# Swaps in a minibinder against a DUF5753 domain-containing protein

The binder covers a mostly helical surface of its target, a DUF5753 domain-containing protein from Actinomycetes. This surface combines two hydrophobic patches, each containing methionine and an aromatic residue, with a scatter of charged side chains.

Target sequence: MTTQPVHDGGALIPRPEKTFPALRAALAQVAPSRLAEMTTERDTVFTMATQSNSFGPIAMFQLKWATVIEIERFPDVARRLRAAEYAAQTLDHEDPAWRAAMDDIRQIMDGARAQVAGG

Starting binder, 66 residues: MSEKAEKLIEKAIEELLKENPSKKAKKYLKVKREEYYAEKDMTDYEAYLAVLELKDSFKRIFFGLR

This is the structural model for those sequences.
């Protein structure tokens, strides 16, 4: 019954399926303060989908929140992201460390998205 | 980049600029804008994702929403 611990590195929960009920349940466990954001954004995304006559906005909403949860379910990754975001907020944009922080944010986000996109 | 993808990105950036006028927040948005325009093949789907992620990251970084 026990999963291999080495590949997860301390995941708080298993990776949810990319469905709204599963994503909401996972978000409630790892970042409950963001539930209202997710619910509000779903309404906006539904409107985008009807206006574009496409399920694309809904699919991208699910992918975005799966990505957030992928990061949050690993506390060490979540801390690294927050540190990079703080550096992006506080450093001058001409500082080389600012650019490094921006690159780190992008790498963390891209890596998490790749994991949940099934790539 | 399609005209629709460009309009989506520019509208999102315009909305965010109205909420946080600091120089750092403006520079962040300029860098993100340059990154999006560098993606020659951005699809409508990718533009939707970019808008959602940009608004989220901007709020997290400059509004302290967590």
């Amino acid at each position: 019954m026990t999963t291999q611990p080495v590949h997860d590195g301390g995941a708080l929960i298993p990776r949810p399926e990319k469905t709204f009920p599963a994503l909401r349940a996972a978000l409630a466990q790892v970042a409950p303060s963001r539930l209202a954001e997710m619910t509000t954004e779903r309404d906006t995304v539904f409107t985008m989908a009807t206006q574009s006559n496409s399920f694309g906005p809904i699919a991208m909403f699910q992918l975005k929140w799966a990505t957030v949860i992928e990061i949050e379910r690993f506390p060490d990754v979540a801390r690294r992201l927050r540190a990079a975001e703080y550096a992006a907020q506080t450093l001058d944009h001409e500082d080389p460390a600012w650019r490094a922080a921006m690159d780190d944010i992008r790498q963390i986000m891209d890596g998490a998205r790749a994991q949940v996109a099934g790539g | 980049m399609s005209e629709k993808a460009e309009k989506l990105i520019e509208k999102a950036i315009e909305e965010l600029l109205k909420e946080n006028p600091s120089k750092k927040a403006k520079k962040y948005l300029k860098v993100k804008r340059e990154e999006y325009y560098a993606e020659k093949d951005m699809t409508d789907y990718e533009a939707y994702l970019a808008v959602l992620e940009l608004k989220d990251s901007f709020k997290r970084i400059f509004f302290g929403l967590r």

Binder helix 3 runs from the patch around target Met60, past target Lys64 and Arg34, to target Glu85 and Gln89. Binder helix 2 covers the other patch, at target Trp98 and Met102.

All structures, and every verdict on whether a swap helps, hurts or leaves binding alone, are computed rather than measured. Each mutant is made from and compared with the reference, the best design so far.

## 1. L52V

L52V, in helix 3, makes the modelled interaction much weaker. Binder Leu52 nestles among target Glu41, Val45, Met60, Phe61 and Lys64, whereas the valine mutant cannot be placed reliably on the target. Valine is shorter and less suited to helices, so it probably fills this pocket poorly.

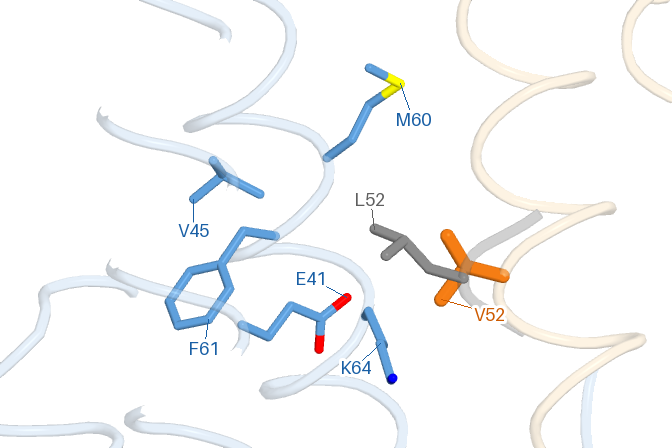
L52V, with the old side chain gray, the new one orange, and target Glu41, Val45, Met60, Phe61 and Lys64 blue. Here and below, any dashes link polar atoms that lie close in one sampled model; only those that persist from model to model count as bonds in the text.

## 2. R66K

With R66K, predicted affinity is about the same. The binder's terminal arginine only grazes target Ser33, and lysine finds no lasting partner, so little seems to be at stake here. The swap is not kept.

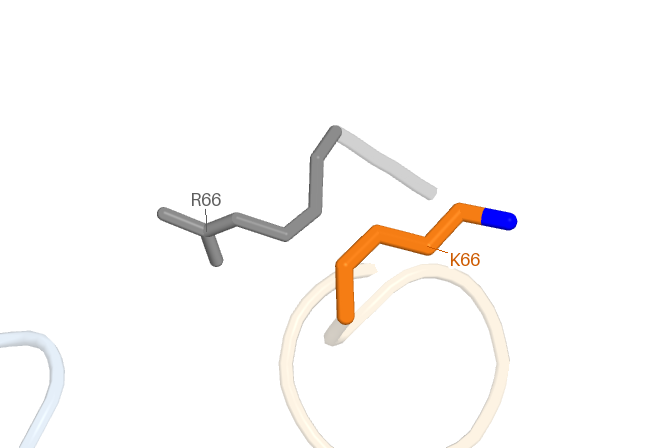
R66K, with the old binder laid onto the new pose and no target residue near enough to draw.

## 3. Y45F/L52F

Y45F/L52F sharply decreases predicted affinity. Binder position 45 shifts from target Gly56 and Met60 to Ala59, Met60 and Leu63. Binder Phe52 retains target Glu41 and Met60 but loses Val45, Phe61 and Lys64. The ring may fit the leucine's pocket badly, though either swap could contribute.

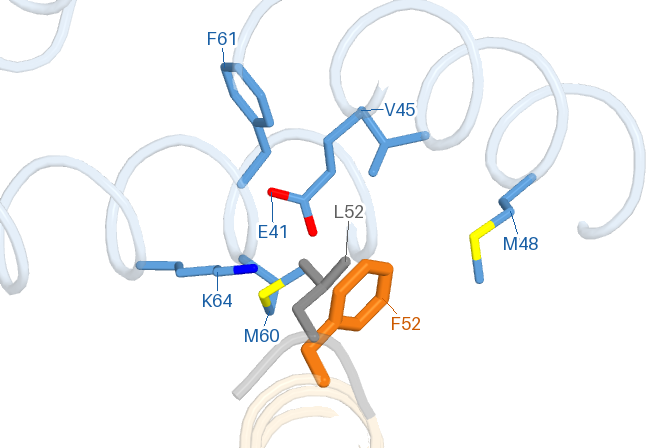
L52F among target Glu41, Val45, Met48, Met60, Phe61 and Lys64.

## 4. Y48W/I61L

The modelled interaction holds steady under Y48W/I61L. Binder Trp48 still covers target Gly56, Pro57 and Met60, trading Met48 for Ser54. At the other end of helix 3, binder Leu61 keeps target Glu85 and Gln89 and adds a backbone hydrogen bond to the latter. Similar chemistry appears to preserve the packing, and the reference stays.

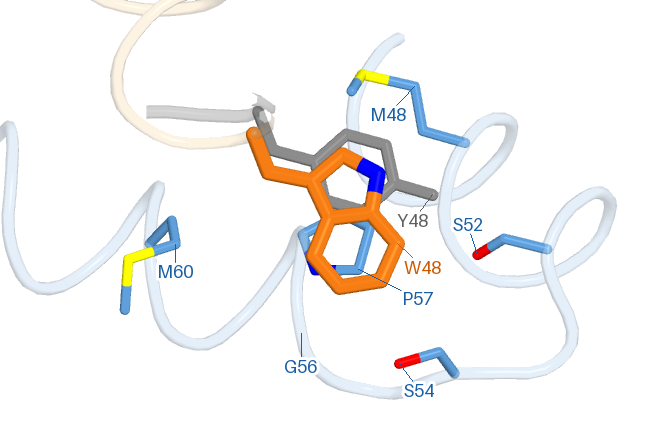
Y48W beside target Met48, Ser54, Gly56, Pro57 and Met60.

## 5. D56F/F62D

D56F/F62D is expected to hurt badly. In the reference, binder Asp56 forms salt bridges with target Arg34 and Lys64, despite nearby Glu37, and binder Phe62 rests on target Gln89. The mutant has no trustworthy bound arrangement. Losing the salt bridges is a plausible cause, but neither swap is tested alone.

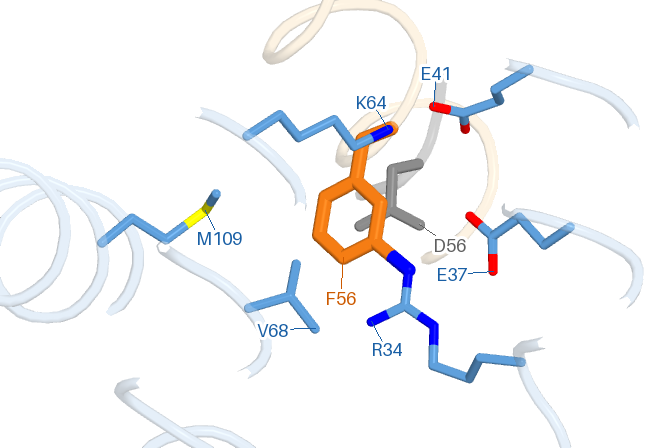
D56F near target Arg34, Glu37, Glu41 and Lys64.

## 6. Y45D

Y45D increases predicted affinity, and this mutant becomes the reference. Early in helix 3, binder Tyr45 lies against target Gly56 and Met60, while aspartate touches only Met60. The contacts do not explain the gain. Aspartate often stabilizes the beginning of a helix, which may matter here.

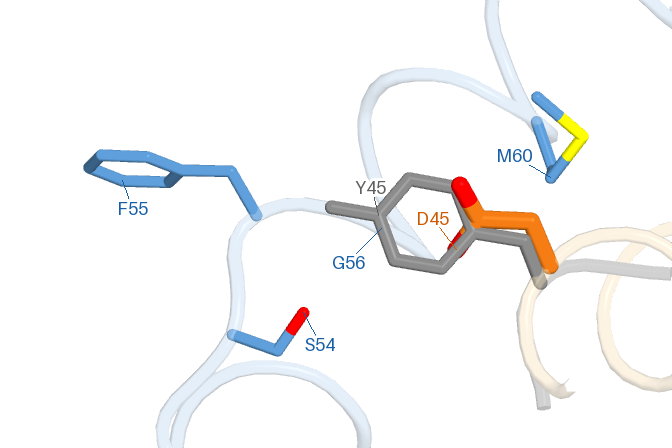
Y45D beside target Ser54, Phe55, Gly56 and Met60.

## 7. Y48I/S57R

With Y48I/S57R the modelled interaction gets stronger, and both swaps carry forward. Binder Ile48 keeps target Met48, Pro57 and Met60 but gives up Gly56. Binder Ser57 has no consistent partner, whereas arginine lies along target Ile105 and Met109 and forms a salt bridge with Glu85. Its long stem and charged tip seem suited to this mixed surface, although the gain belongs to the pair.

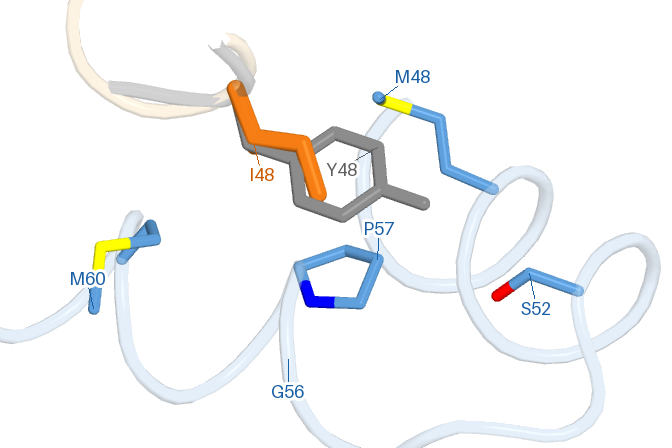
Y48I beside target Met48, Ser52, Gly56, Pro57 and Met60.

## 8. K32L/R57L

Predicted affinity decreases with K32L/R57L. Binder position 32, in helix 2, only brushes target Met102 with either side chain. Binder Leu57 keeps target Ile105 but loses Met109 and the Glu85 salt bridge. That loss may outweigh new contacts elsewhere, including a salt bridge from binder Glu35 to target Arg99, though K32L could also carry a cost.

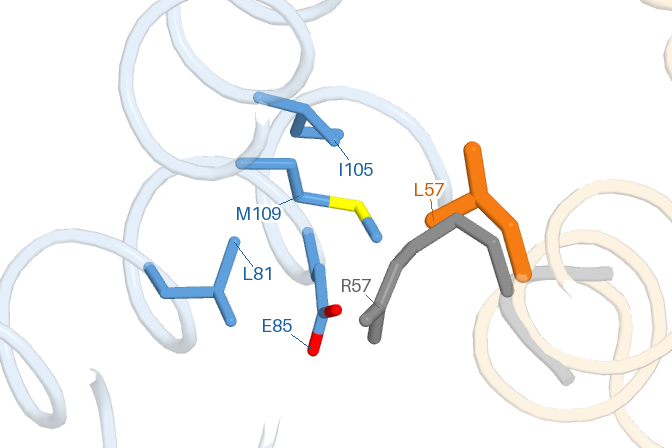
R57L facing target Leu81, Glu85, Ile105 and Met109.

## 9. I48Y/L65R

I48Y/L65R is expected to make little difference, so the reference stands. Restored binder Tyr48 regains target Gly56 and hydrogen-bonds to Ser52. In the binder's tail, Arg65 reaches target Tyr86, where leucine has no stable contact. This result hints that Arg57 matters more than Ile48 in mutant 7, but L65R clouds the comparison.

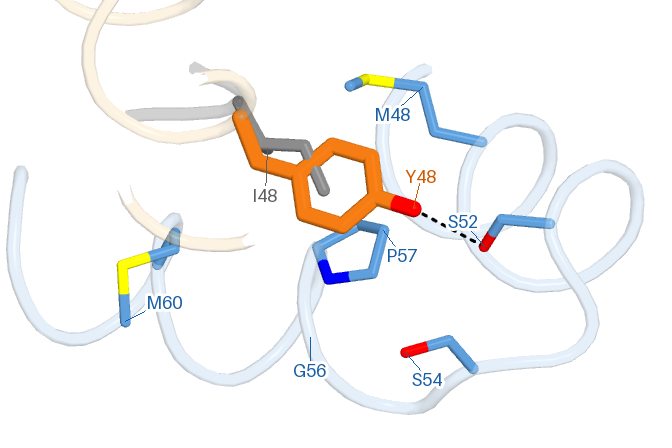
I48Y beside target Met48, Ser52, Gly56, Pro57 and Met60.

## 10. Y28F

Y28F leaves predicted affinity essentially unchanged and is set aside. Either ring on binder helix 2 sits against target Met102, suggesting that the hydroxyl is dispensable. Nearby, binder Lys23 picks up target His93 and binder Lys27 picks up target Trp98, without evident net benefit.

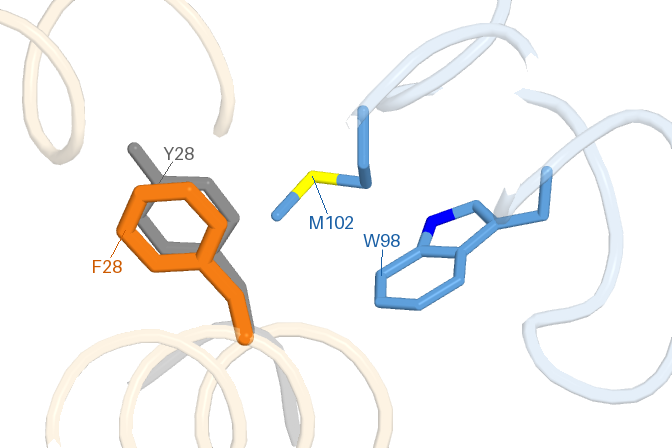
Y28F next to target Trp98 and Met102.

## 11. E46K

After E46K, the modelled interaction is about as strong as before, and the reference is retained. Neither side chain at this helix 3 position engages the target persistently, which probably explains why reversing the charge is tolerated.

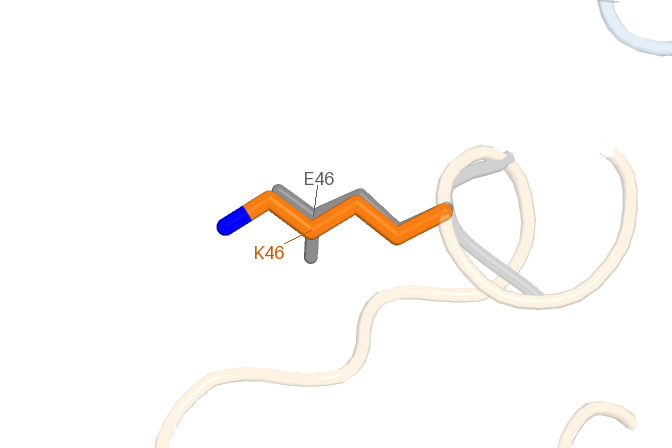
E46K, with no target residue close enough to show.

## 12. I61M

I61M is expected neither to help nor to hurt, and is not adopted. Like isoleucine, binder Met61 lies against target Glu85, Ala88 and Gln89. It adds a backbone hydrogen bond to Gln89, while binder Lys24 loses its bond to the backbone of target Thr90. Another medium-sized hydrophobic residue apparently serves equally well.

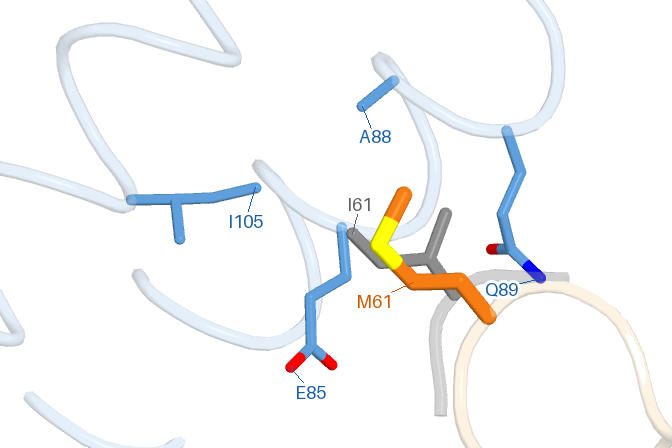
I61M beside target Glu85, Ala88, Gln89 and Ile105.

## 13. R60D/I61Y

The modelled interaction gets weaker with R60D/I61Y. Binder Arg60 sits near the like charges of target Arg34 and Arg82, but aspartate meets a like charge too, target Glu37. Binder Tyr61 hydrogen-bonds to target Arg34 and loses the packing on Ala88. The new repulsion, the bulkier ring or both could be responsible.

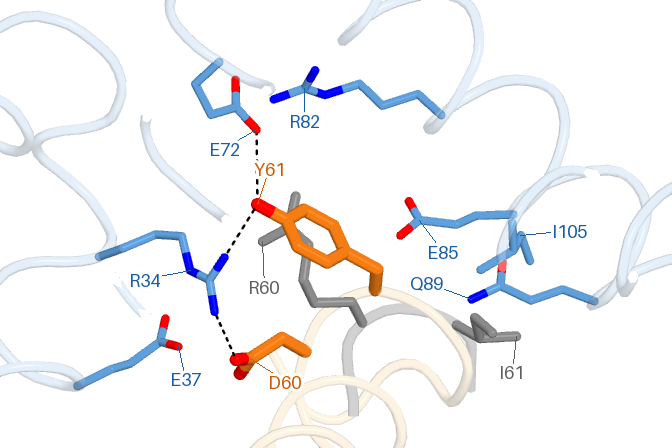
R60D/I61Y near target Arg34, Glu37, Arg82, Glu85 and Gln89.

## 14. K27A

K27A is expected to help, and it joins the reference. On helix 2, binder Lys27 touches target His93, while alanine meets both His93 and Trp98. A small residue that favors helices may settle more easily against these rings than a long, charged one. Elsewhere, binder Asp45 gains contact with target Gly56.

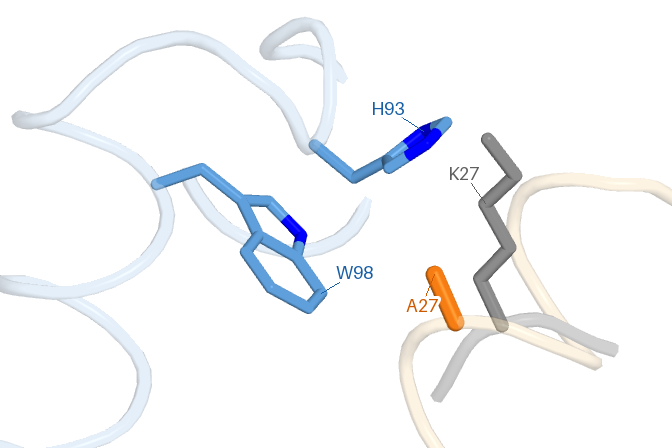
K27A next to target His93 and Trp98.

## 15. I61K

With I61K, predicted affinity decreases. Binder Ile61 rests on target Glu85, Ala88 and Gln89, but lysine merely skims Gln89 and forms no salt bridge with Glu85. Despite the nearby acid, this spot seems to favor nonpolar packing.

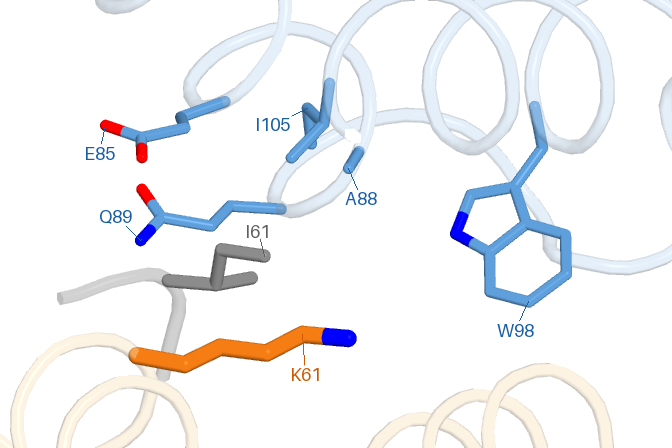
I61K near target Glu85, Ala88, Gln89, Trp98 and Ile105.

## 16. Y28V

Y28V brings no clear change in the modelled interaction and is not carried forward. Binder Val28 keeps target Met102 and adds Trp98, while some contacts elsewhere lapse, including that of binder Leu52 with target Lys64. Together with Y28F, this suggests that position 28 needs neither hydroxyl nor ring.

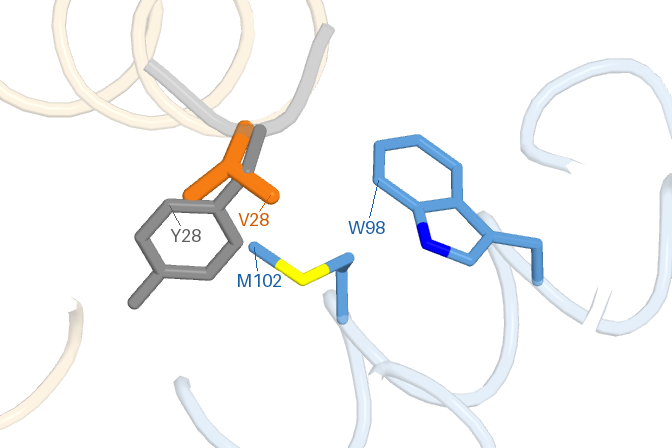
Y28V next to target Trp98 and Met102.

## What the target wants

The best design overall is mutant 14, which carries K27A/Y45D/Y48I/S57R. Its predicted affinity is far higher than the starting binder's, and its interface is modelled with confidence.

Final sequence: MSEKAEKLIEKAIEELLKENPSKKAKAYLKVKREEYYAEKDMTDDEAILAVLELKDRFKRIFFGLR

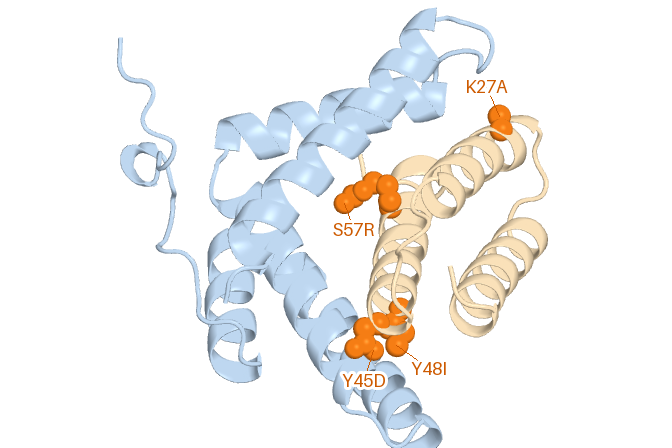
The whole final complex, with the target pale blue, the binder pale orange and the K27A/Y45D/Y48I/S57R side chains as orange spheres.

The predictions favor an interface carried mainly by binder helix 3. They prefer leucine at position 52, in the pocket by target Val45, Met60 and Phe61, and a medium-sized hydrophobic residue at binder position 61, against target Glu85 and Gln89. On evidence from paired swaps only, they also favor matched charges: binder Asp56 facing target Arg34 and Lys64, and binder Arg57 facing target Glu85.

Around this core, the models prefer aspartate to tyrosine at binder position 45, and alanine to lysine at 27. Binder positions 28 and 48 accept aromatic or branched hydrophobic residues, while the swaps at 46 and 66 make little difference.

The predictions argue against shrinking binder Leu52 to valine or putting lysine at 61. Less certainly, they disfavor aromatic rings at either position, an acid at binder position 60, and swaps that remove the salt bridges of binder Asp56 or Arg57.